The target is a bacterial HTH-type transcriptional regulator.

Target sequence: MIRLLDFGARTEYAIRALAHLAQRGEGAIVTVKELAEETGISVHFLYTIFDLLTRAGIVRPHRGVQRGFSLTRPADQISFYDILMAIEGPIEKHHCLLDHRAPCRAETPCAAHHLWQALREDAEQALRTVTLDQIATQNPPWLRVLEMLKG

Starting binder sequence: SLRERLSSFEELHRYLFLVLILEFLANGLDIVAEVLIDHFMERNGMSEEEFREVFEEVEEDYFGQ

Structure prediction before any mutation:
Amino acid sequence: MIRLLDFGARTEYAIRALAHLAQRGEGAIVTVKELAEETGISVHFLYTIFDLLTRAGIVRPHRGVQRGFSLTRPADQISFYDILMAIEGPIEKHHCLLDHRAPCRAETPCAAHHLWQALREDAEQALRTVTLDQIATQNPPWLRVLEMLKG
Amino acid sequence: SLRERLSSFEELHRYLFLVLILEFLANGLDIVAEVLIDHFMERNGMSEEEFREVFEEVEEDYFGQ
Repeated sequence: MIRLLDFGARTEYAIRALAHLAQRGEGAIVTVKELAEETGISVHFLYTIFDLLTRAGIVRPHRGVQRGFSLTRPADQISFYDILMAIEGPIEKHHCLLDHRAPCRAETPCAAHHLWQALREDAEQALRTVTLDQIATQNPPWLRVLEMLKG
Repeated sequence: SLRERLSSFEELHRYLFLVLILEFLANGLDIVAEVLIDHFMERNGMSEEEFREVFEEVEEDYFGQ
């Protein structure tokens, strides 16, 4: 089975937590306790995720009486690509598409390296068009094709 | 199999992009998958029905291994 991306639980959990922040509205400060209660993600794991998101400039920590996190910019200015990069880093740190045990590096490219680069660039362009406000919307109109496929 | 019939860079690119969509669906990222589906359809000039046929063929091939 071909594996193009290595999505650990961190990316899916980051999306759920950030969607909750976006749903609370612009400027809202949300505690880790509320995030854990609403998403079902452990407090420990949320701190791990939000450390990465803070370093990437996607969220801002708040201290004092109202301790929590808020988005650094409107949800329509935060792309899925931004979130993926913050959590997983550059997509190209994985193995060869054709031989999953062989490394694929810029200095020693595998036979499928050109194909992978083209696929990655195409996917990255598309992922930049997916924004957090779209991800956070309930009953989104853009799920039309998936609903057709599910029948 | 479908993979044995894929002889061009473009055909492989399309197949692997559809595998990418399946991976997002497998991780519960349906909204992202829908955006990638729309992107794929636009780039390839496909209708929704044409996409359904191609997607189901790839899905069957991918999981039939």

All structures and binding outcomes described here are computed predictions, and none comes from an experiment.

## Design 1

The binder substitution L36→V is predicted to be neutral relative to the starting binder, which remains the parent (the best design so far). In binder helix 2, leucine rests against target A126 and L127, whereas valine meets A123 instead, apparently an even exchange of nonpolar contacts.

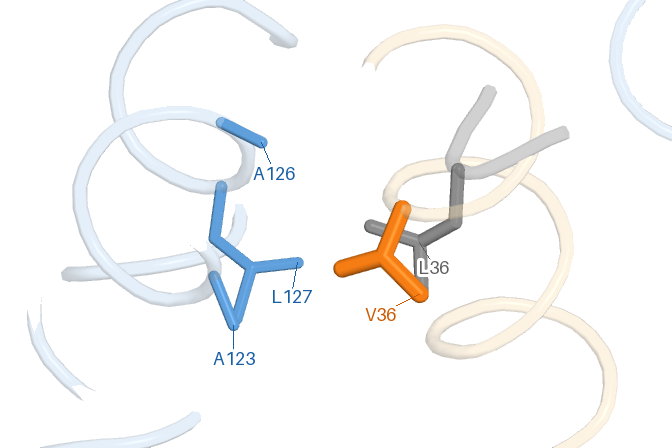
L36→V with target A123, A126 and L127, showing the old side chain in gray, the new one in orange and target residues in blue. These views use one predicted model apiece and draw its polar contacts as dashes; the text counts only contacts that most of the models share.

## Design 2

Together, F9→Y and F17→Y leave predicted binding about the same. In helix 1, binder Y9 keeps target L115 but loses H114 and A118, while binder Y17 keeps target L119 and D122 but loses A123. The retained aromatic rings may supply the packing that matters.

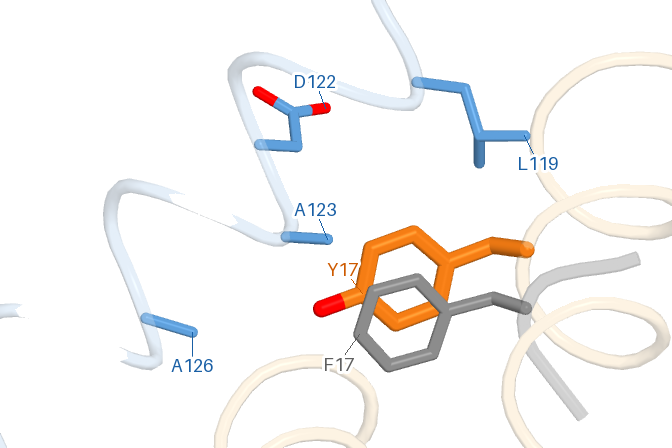
F17→Y with target L119, D122, A123 and A126.

## Design 3

L12→R with D30→E is expected neither to help nor to hurt. Binder R12 only grazes target L115, where leucine packs in the parent. Binder E30 conserves the negative charge, the contact with target L146 and the salt bridge to K150.

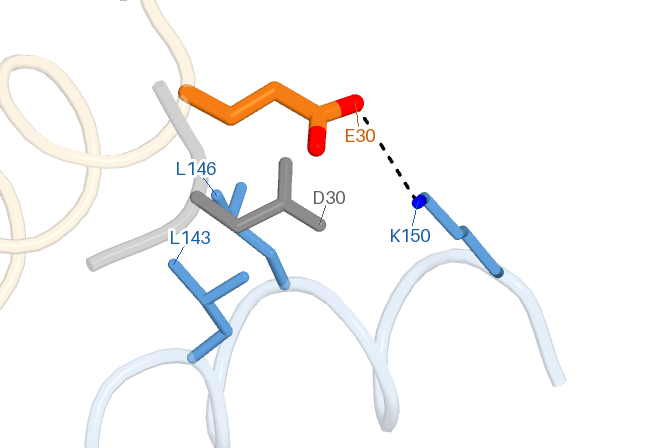
D30→E with target L143, L146 and K150.

## Design 4

The design carrying H13→S and E23→W is predicted to bind far worse. In the parent, binder H13 lies against target A118, L119 and D122, and binder E23 hydrogen-bonds to the target L4 backbone. The variant cannot be placed reliably on the target, so its contacts are unknown, and either helix 1 substitution could be responsible.

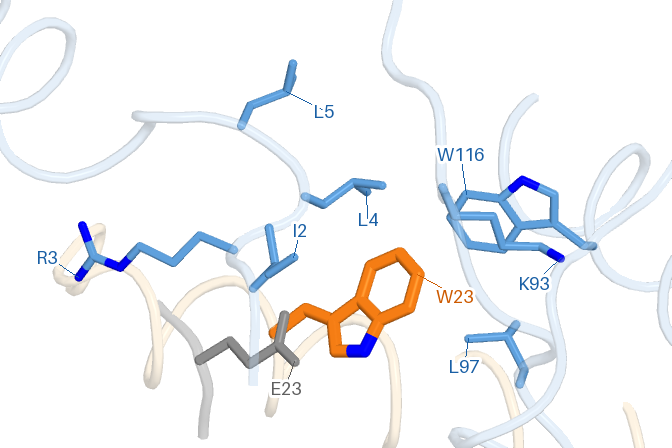
E23→W with target residues including R3, L4 and L5.

## Design 5

Combining F17→K and N27→D is predicted to be deleterious. Binder K17 keeps target L119, loses A123 and forms a salt bridge with D122. Binder D27 stays against target F7 and pairs with R3. The binder also shifts on the target, and the new charge pairs may not repay the disturbed packing.

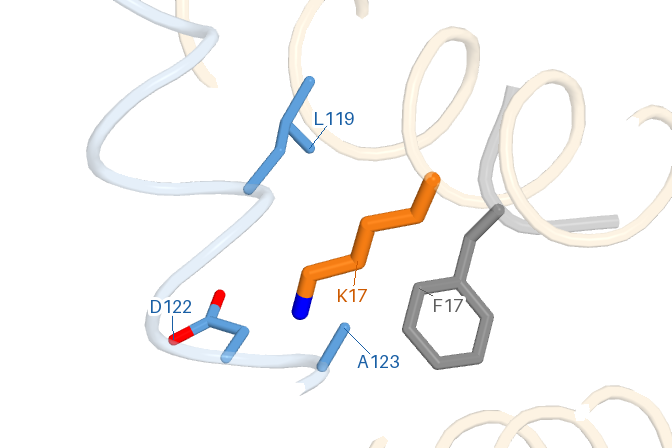
F17→K with target L119, D122 and A123.

## Design 6

L29→P and D30→L are jointly predicted to be neutral. Proline in the binder loop touches target F80, as leucine does. Binder L30 exchanges target L146 and the K150 salt bridge for L143, which suggests that this charge pair is dispensable.

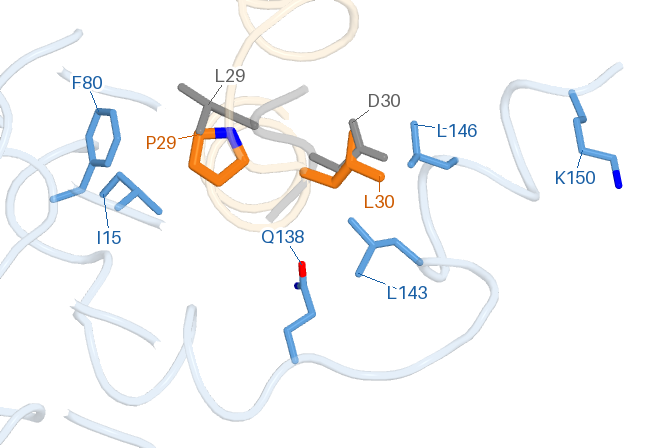
L29→P and D30→L with target residues including F80, L143, L146 and K150.

## Design 7

On its own, H13→W is expected to hurt. Tryptophan keeps target L119 and D122 and trades A118 for L115. Nearby, binder F9 loses target H114 and A118, and binder L16 loses target L119. The bulky indole may be unsettling its neighbours along helix 1.

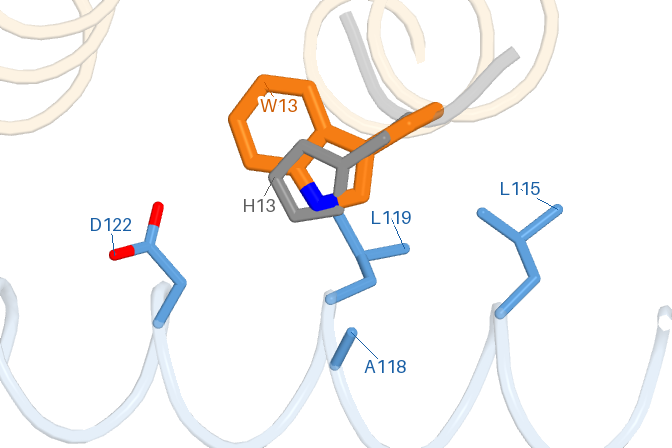
H13→W with target L115, A118, L119 and D122.

## Design 8

L16→K makes little difference to predicted binding. The parent's leucine sits among target I2, L4, L115 and L119. Lysine retains only L119 of these, but reaches target L97 and hydrogen-bonds to its backbone, which may offset the lost packing.

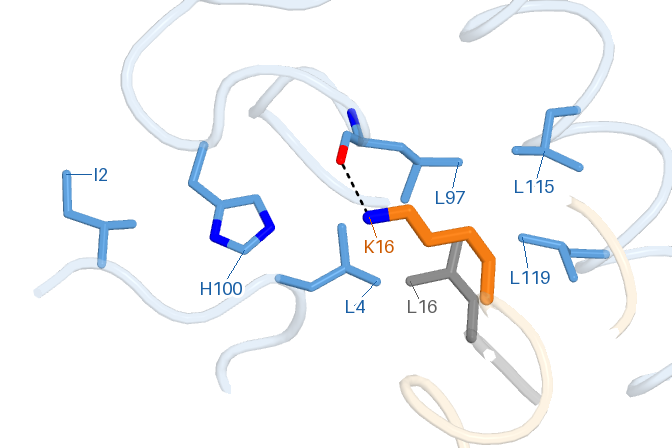
L16→K with target residues including L4, L97, L115 and L119.

## Design 9

R43→K is predicted to be neutral. From binder helix 2, either side chain touches target D122 and forms a salt bridge with it, so the two cations appear interchangeable. The starting binder is still the parent.

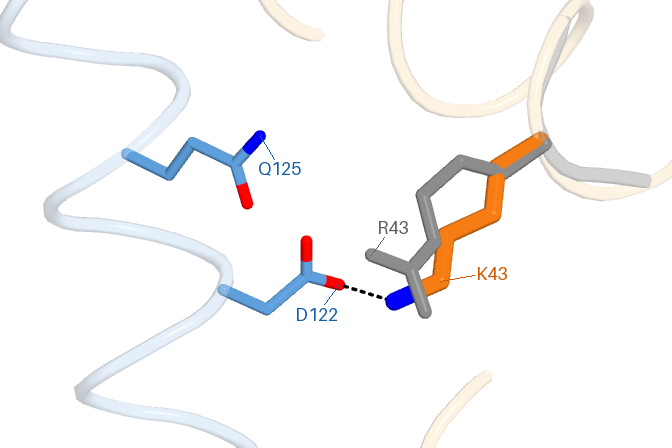
R43→K with target D122 and Q125.

## Design 10

With V32→M, the binder is predicted to bind better. Valine in helix 2 touches only target F80, whereas methionine also reaches T11, I15, L84 and L127. The longer, flexible side chain probably fills a largely hydrophobic pocket, outweighing the withdrawal of binder F24 from target F80 and L127. This design becomes the parent.

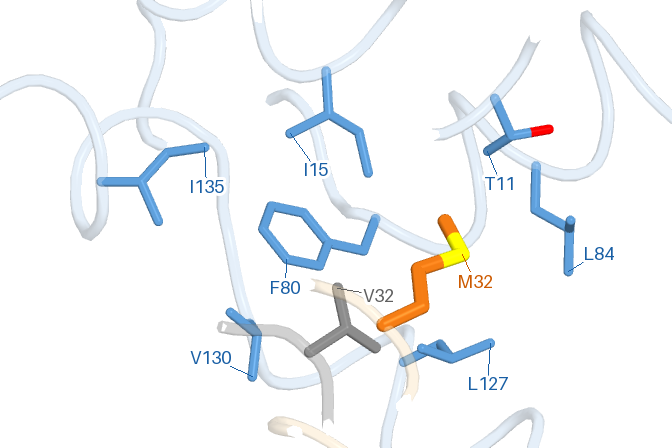
V32→M with target residues including T11, I15, F80, L84 and L127.

## Design 11

The pair H13→Y and L29→N is predicted to be beneficial. Binder Y13 preserves histidine's contacts with target A118, L119 and D122, adds L115, and hydrogen-bonds to D122. In the loop, binder N29 replaces packing against target F7, T11 and E12 with hydrogen bonds to the G8 and E12 backbone. Either set of polar contacts could explain the gain, and both substitutions pass into the new parent.

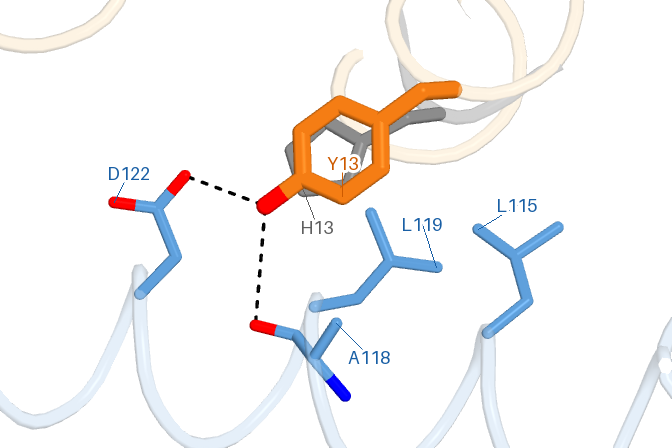
H13→Y with target L115, A118, L119 and D122.

## Design 12

N27→D together with N29→Q is expected to hurt greatly. Binder D27 gains a salt bridge to target R3 but loses the parent's hydrogen bonds to the target backbone at F7 and A9. Binder Q29 still bonds to target G8 and E12. A poorer fit to this target loop is plausible, although the acid's effect cannot be separated from that of the longer amide.

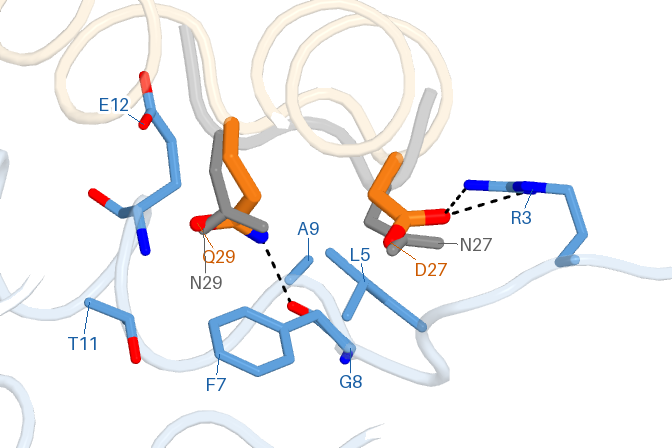
N27→D and N29→Q with target residues including R3, F7, G8, A9 and E12.

## Design 13

Far worse binding is predicted for E23→R with I37→V. Binder E23 hydrogen-bonds to the backbone of target L4 and L5; arginine keeps the L4 bond but swaps that to L5 for bonds to H95 and C96. The shorter binder V37 holds target V145 and loses L146. Charge reversal, reduced packing or both may be the cause.

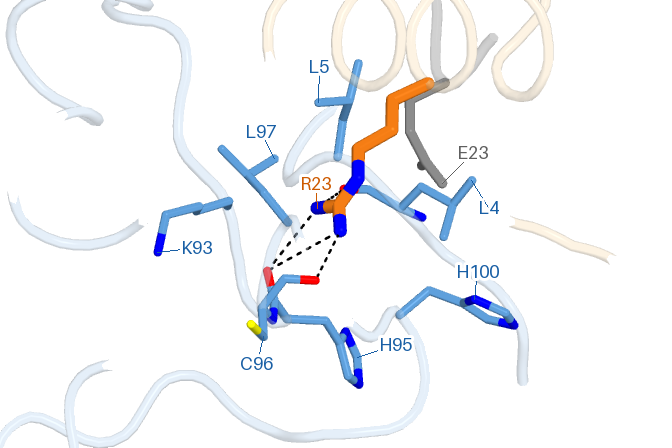
E23→R with target residues including L4, L5, H95 and C96.

## Design 14

E23→Q plus V35→I is predicted to be deleterious. Binder Q23 still lies along target R3, L4 and L5 but no longer hydrogen-bonds to the L5 backbone. Binder I35 trades target A126 for W142. A carboxylate may suit these backbone groups better than an amide does, though the larger isoleucine could also contribute.

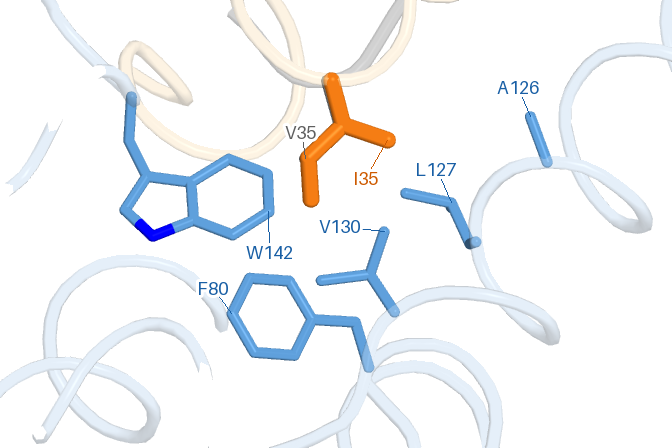
V35→I with target F80, A126, L127, V130 and W142.

## Design 15

Predicted binding is essentially unchanged by F55→Y. Either ring in binder helix 3 leans on target L149, and the added hydroxyl finds no new partner on the target.

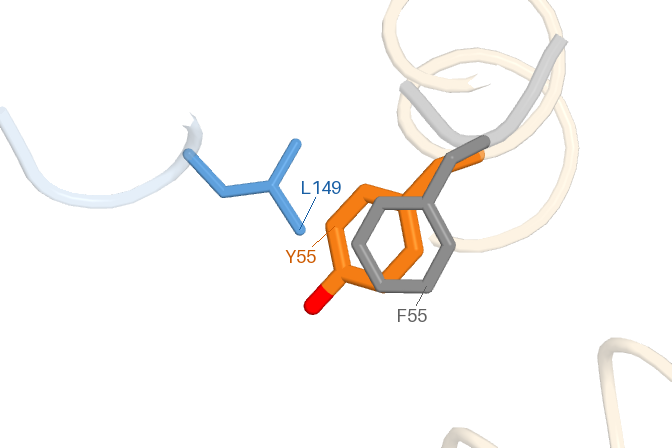
F55→Y with target L149.

## Design 16

F24→V and A26→E are predicted to be neutral in combination. Binder F24 contacts target L5, F7 and I91, while valine merely brushes L5, and binder E26 makes no lasting contact. Binder M32 picks up target F7 and F80, perhaps compensating for the missing ring.

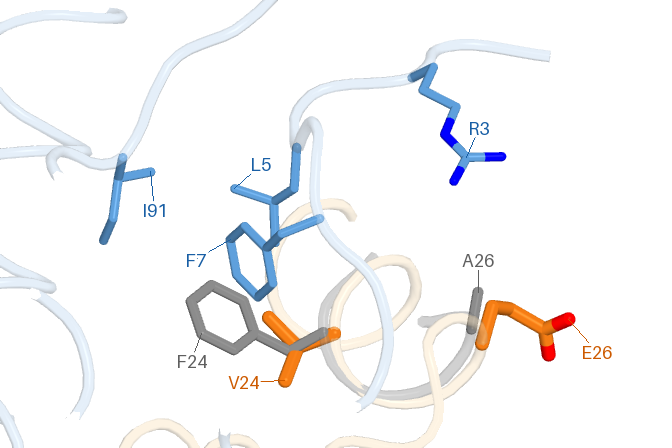
F24→V and A26→E with target R3, L5, F7 and I91.

## Design 17

A33→W with Y62→Q is predicted to be strongly deleterious. In the parent, binder A33 has no stable target contact, and binder Y62 only skims target M1, L4 and H100. No dependable bound arrangement emerges for the variant, so the contacts do not explain the result.

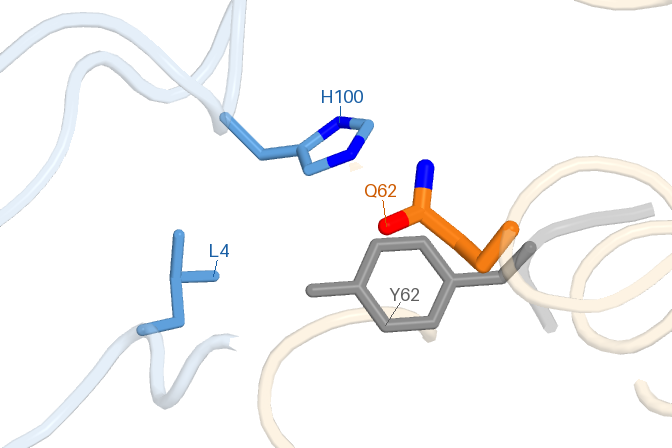
Y62→Q with target L4 and H100.

## Design 18

The F17→M variant is predicted to bind worse. Methionine keeps target L119 and D122 but loses A123. Tyrosine also loses A123 in the neutral design 2, so the missing aromatic ring is a likelier cause than that contact alone.

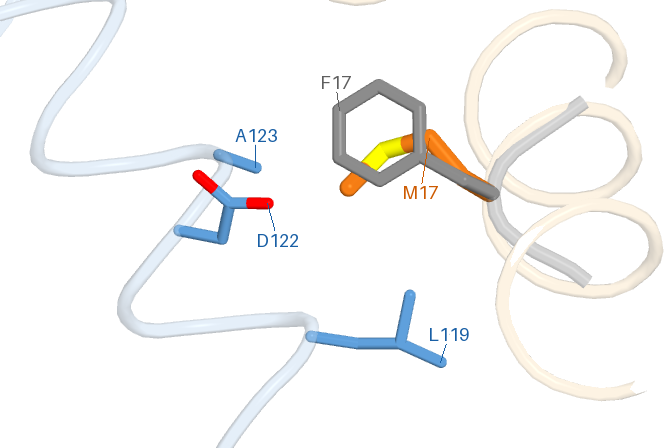
F17→M with target L119, D122 and A123.

## Final design and target preferences

The best overall is design 11, which carries H13→Y, L29→N and V32→M and is predicted to bind far better than the starting binder.

Final binder sequence: SLRERLSSFEELYRYLFLVLILEFLANGNDIMAEVLIDHFMERNGMSEEEFREVFEEVEEDYFGQ

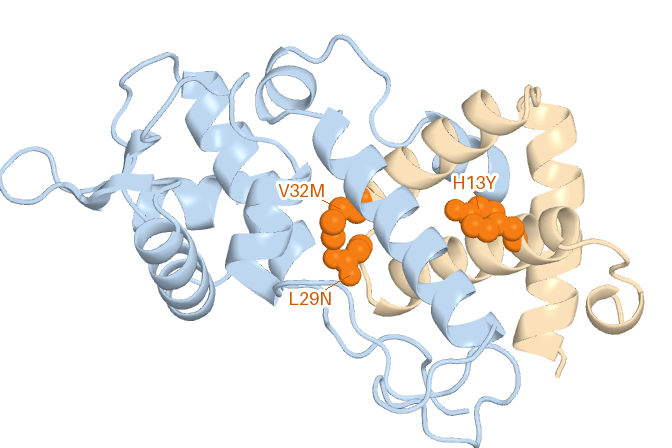
The final complex, with the target in pale blue, the binder in pale orange and the side chains that differ from the start as orange spheres.

The predictions favor a long hydrophobic side chain at binder position 32, reaching toward target I15, L84 and L127; methionine there is the only gain traced to a single substitution. Facing target L119 and D122, they favor an aromatic ring at binder position 17 and, as a pair with binder N29, tyrosine at 13. Along the target's N-terminal backbone, they favor hydrogen bonding from binder E23, N27 and N29, although this evidence comes from paired substitutions.

The modelled interface also rests on binder I31 and V35 near target F80, on binder E34, I37, E48 and R52 along target W142 to L149, and on a cation at binder position 43 opposite target D122. Several of these positions are untested. Binder positions 9, 12, 16, 24, 26, 30, 36 and 55 tolerate the replacements tried, without predicted gain.

The predictions disfavor tryptophan at binder position 13 and methionine at 17. Every design that replaces binder E23 or introduces D27 is also predicted to bind worse, as is A33→W with Y62→Q. Neither design that introduces D27 is rescued by its new salt bridges, so preserving packing and backbone hydrogen bonds appears the better priority.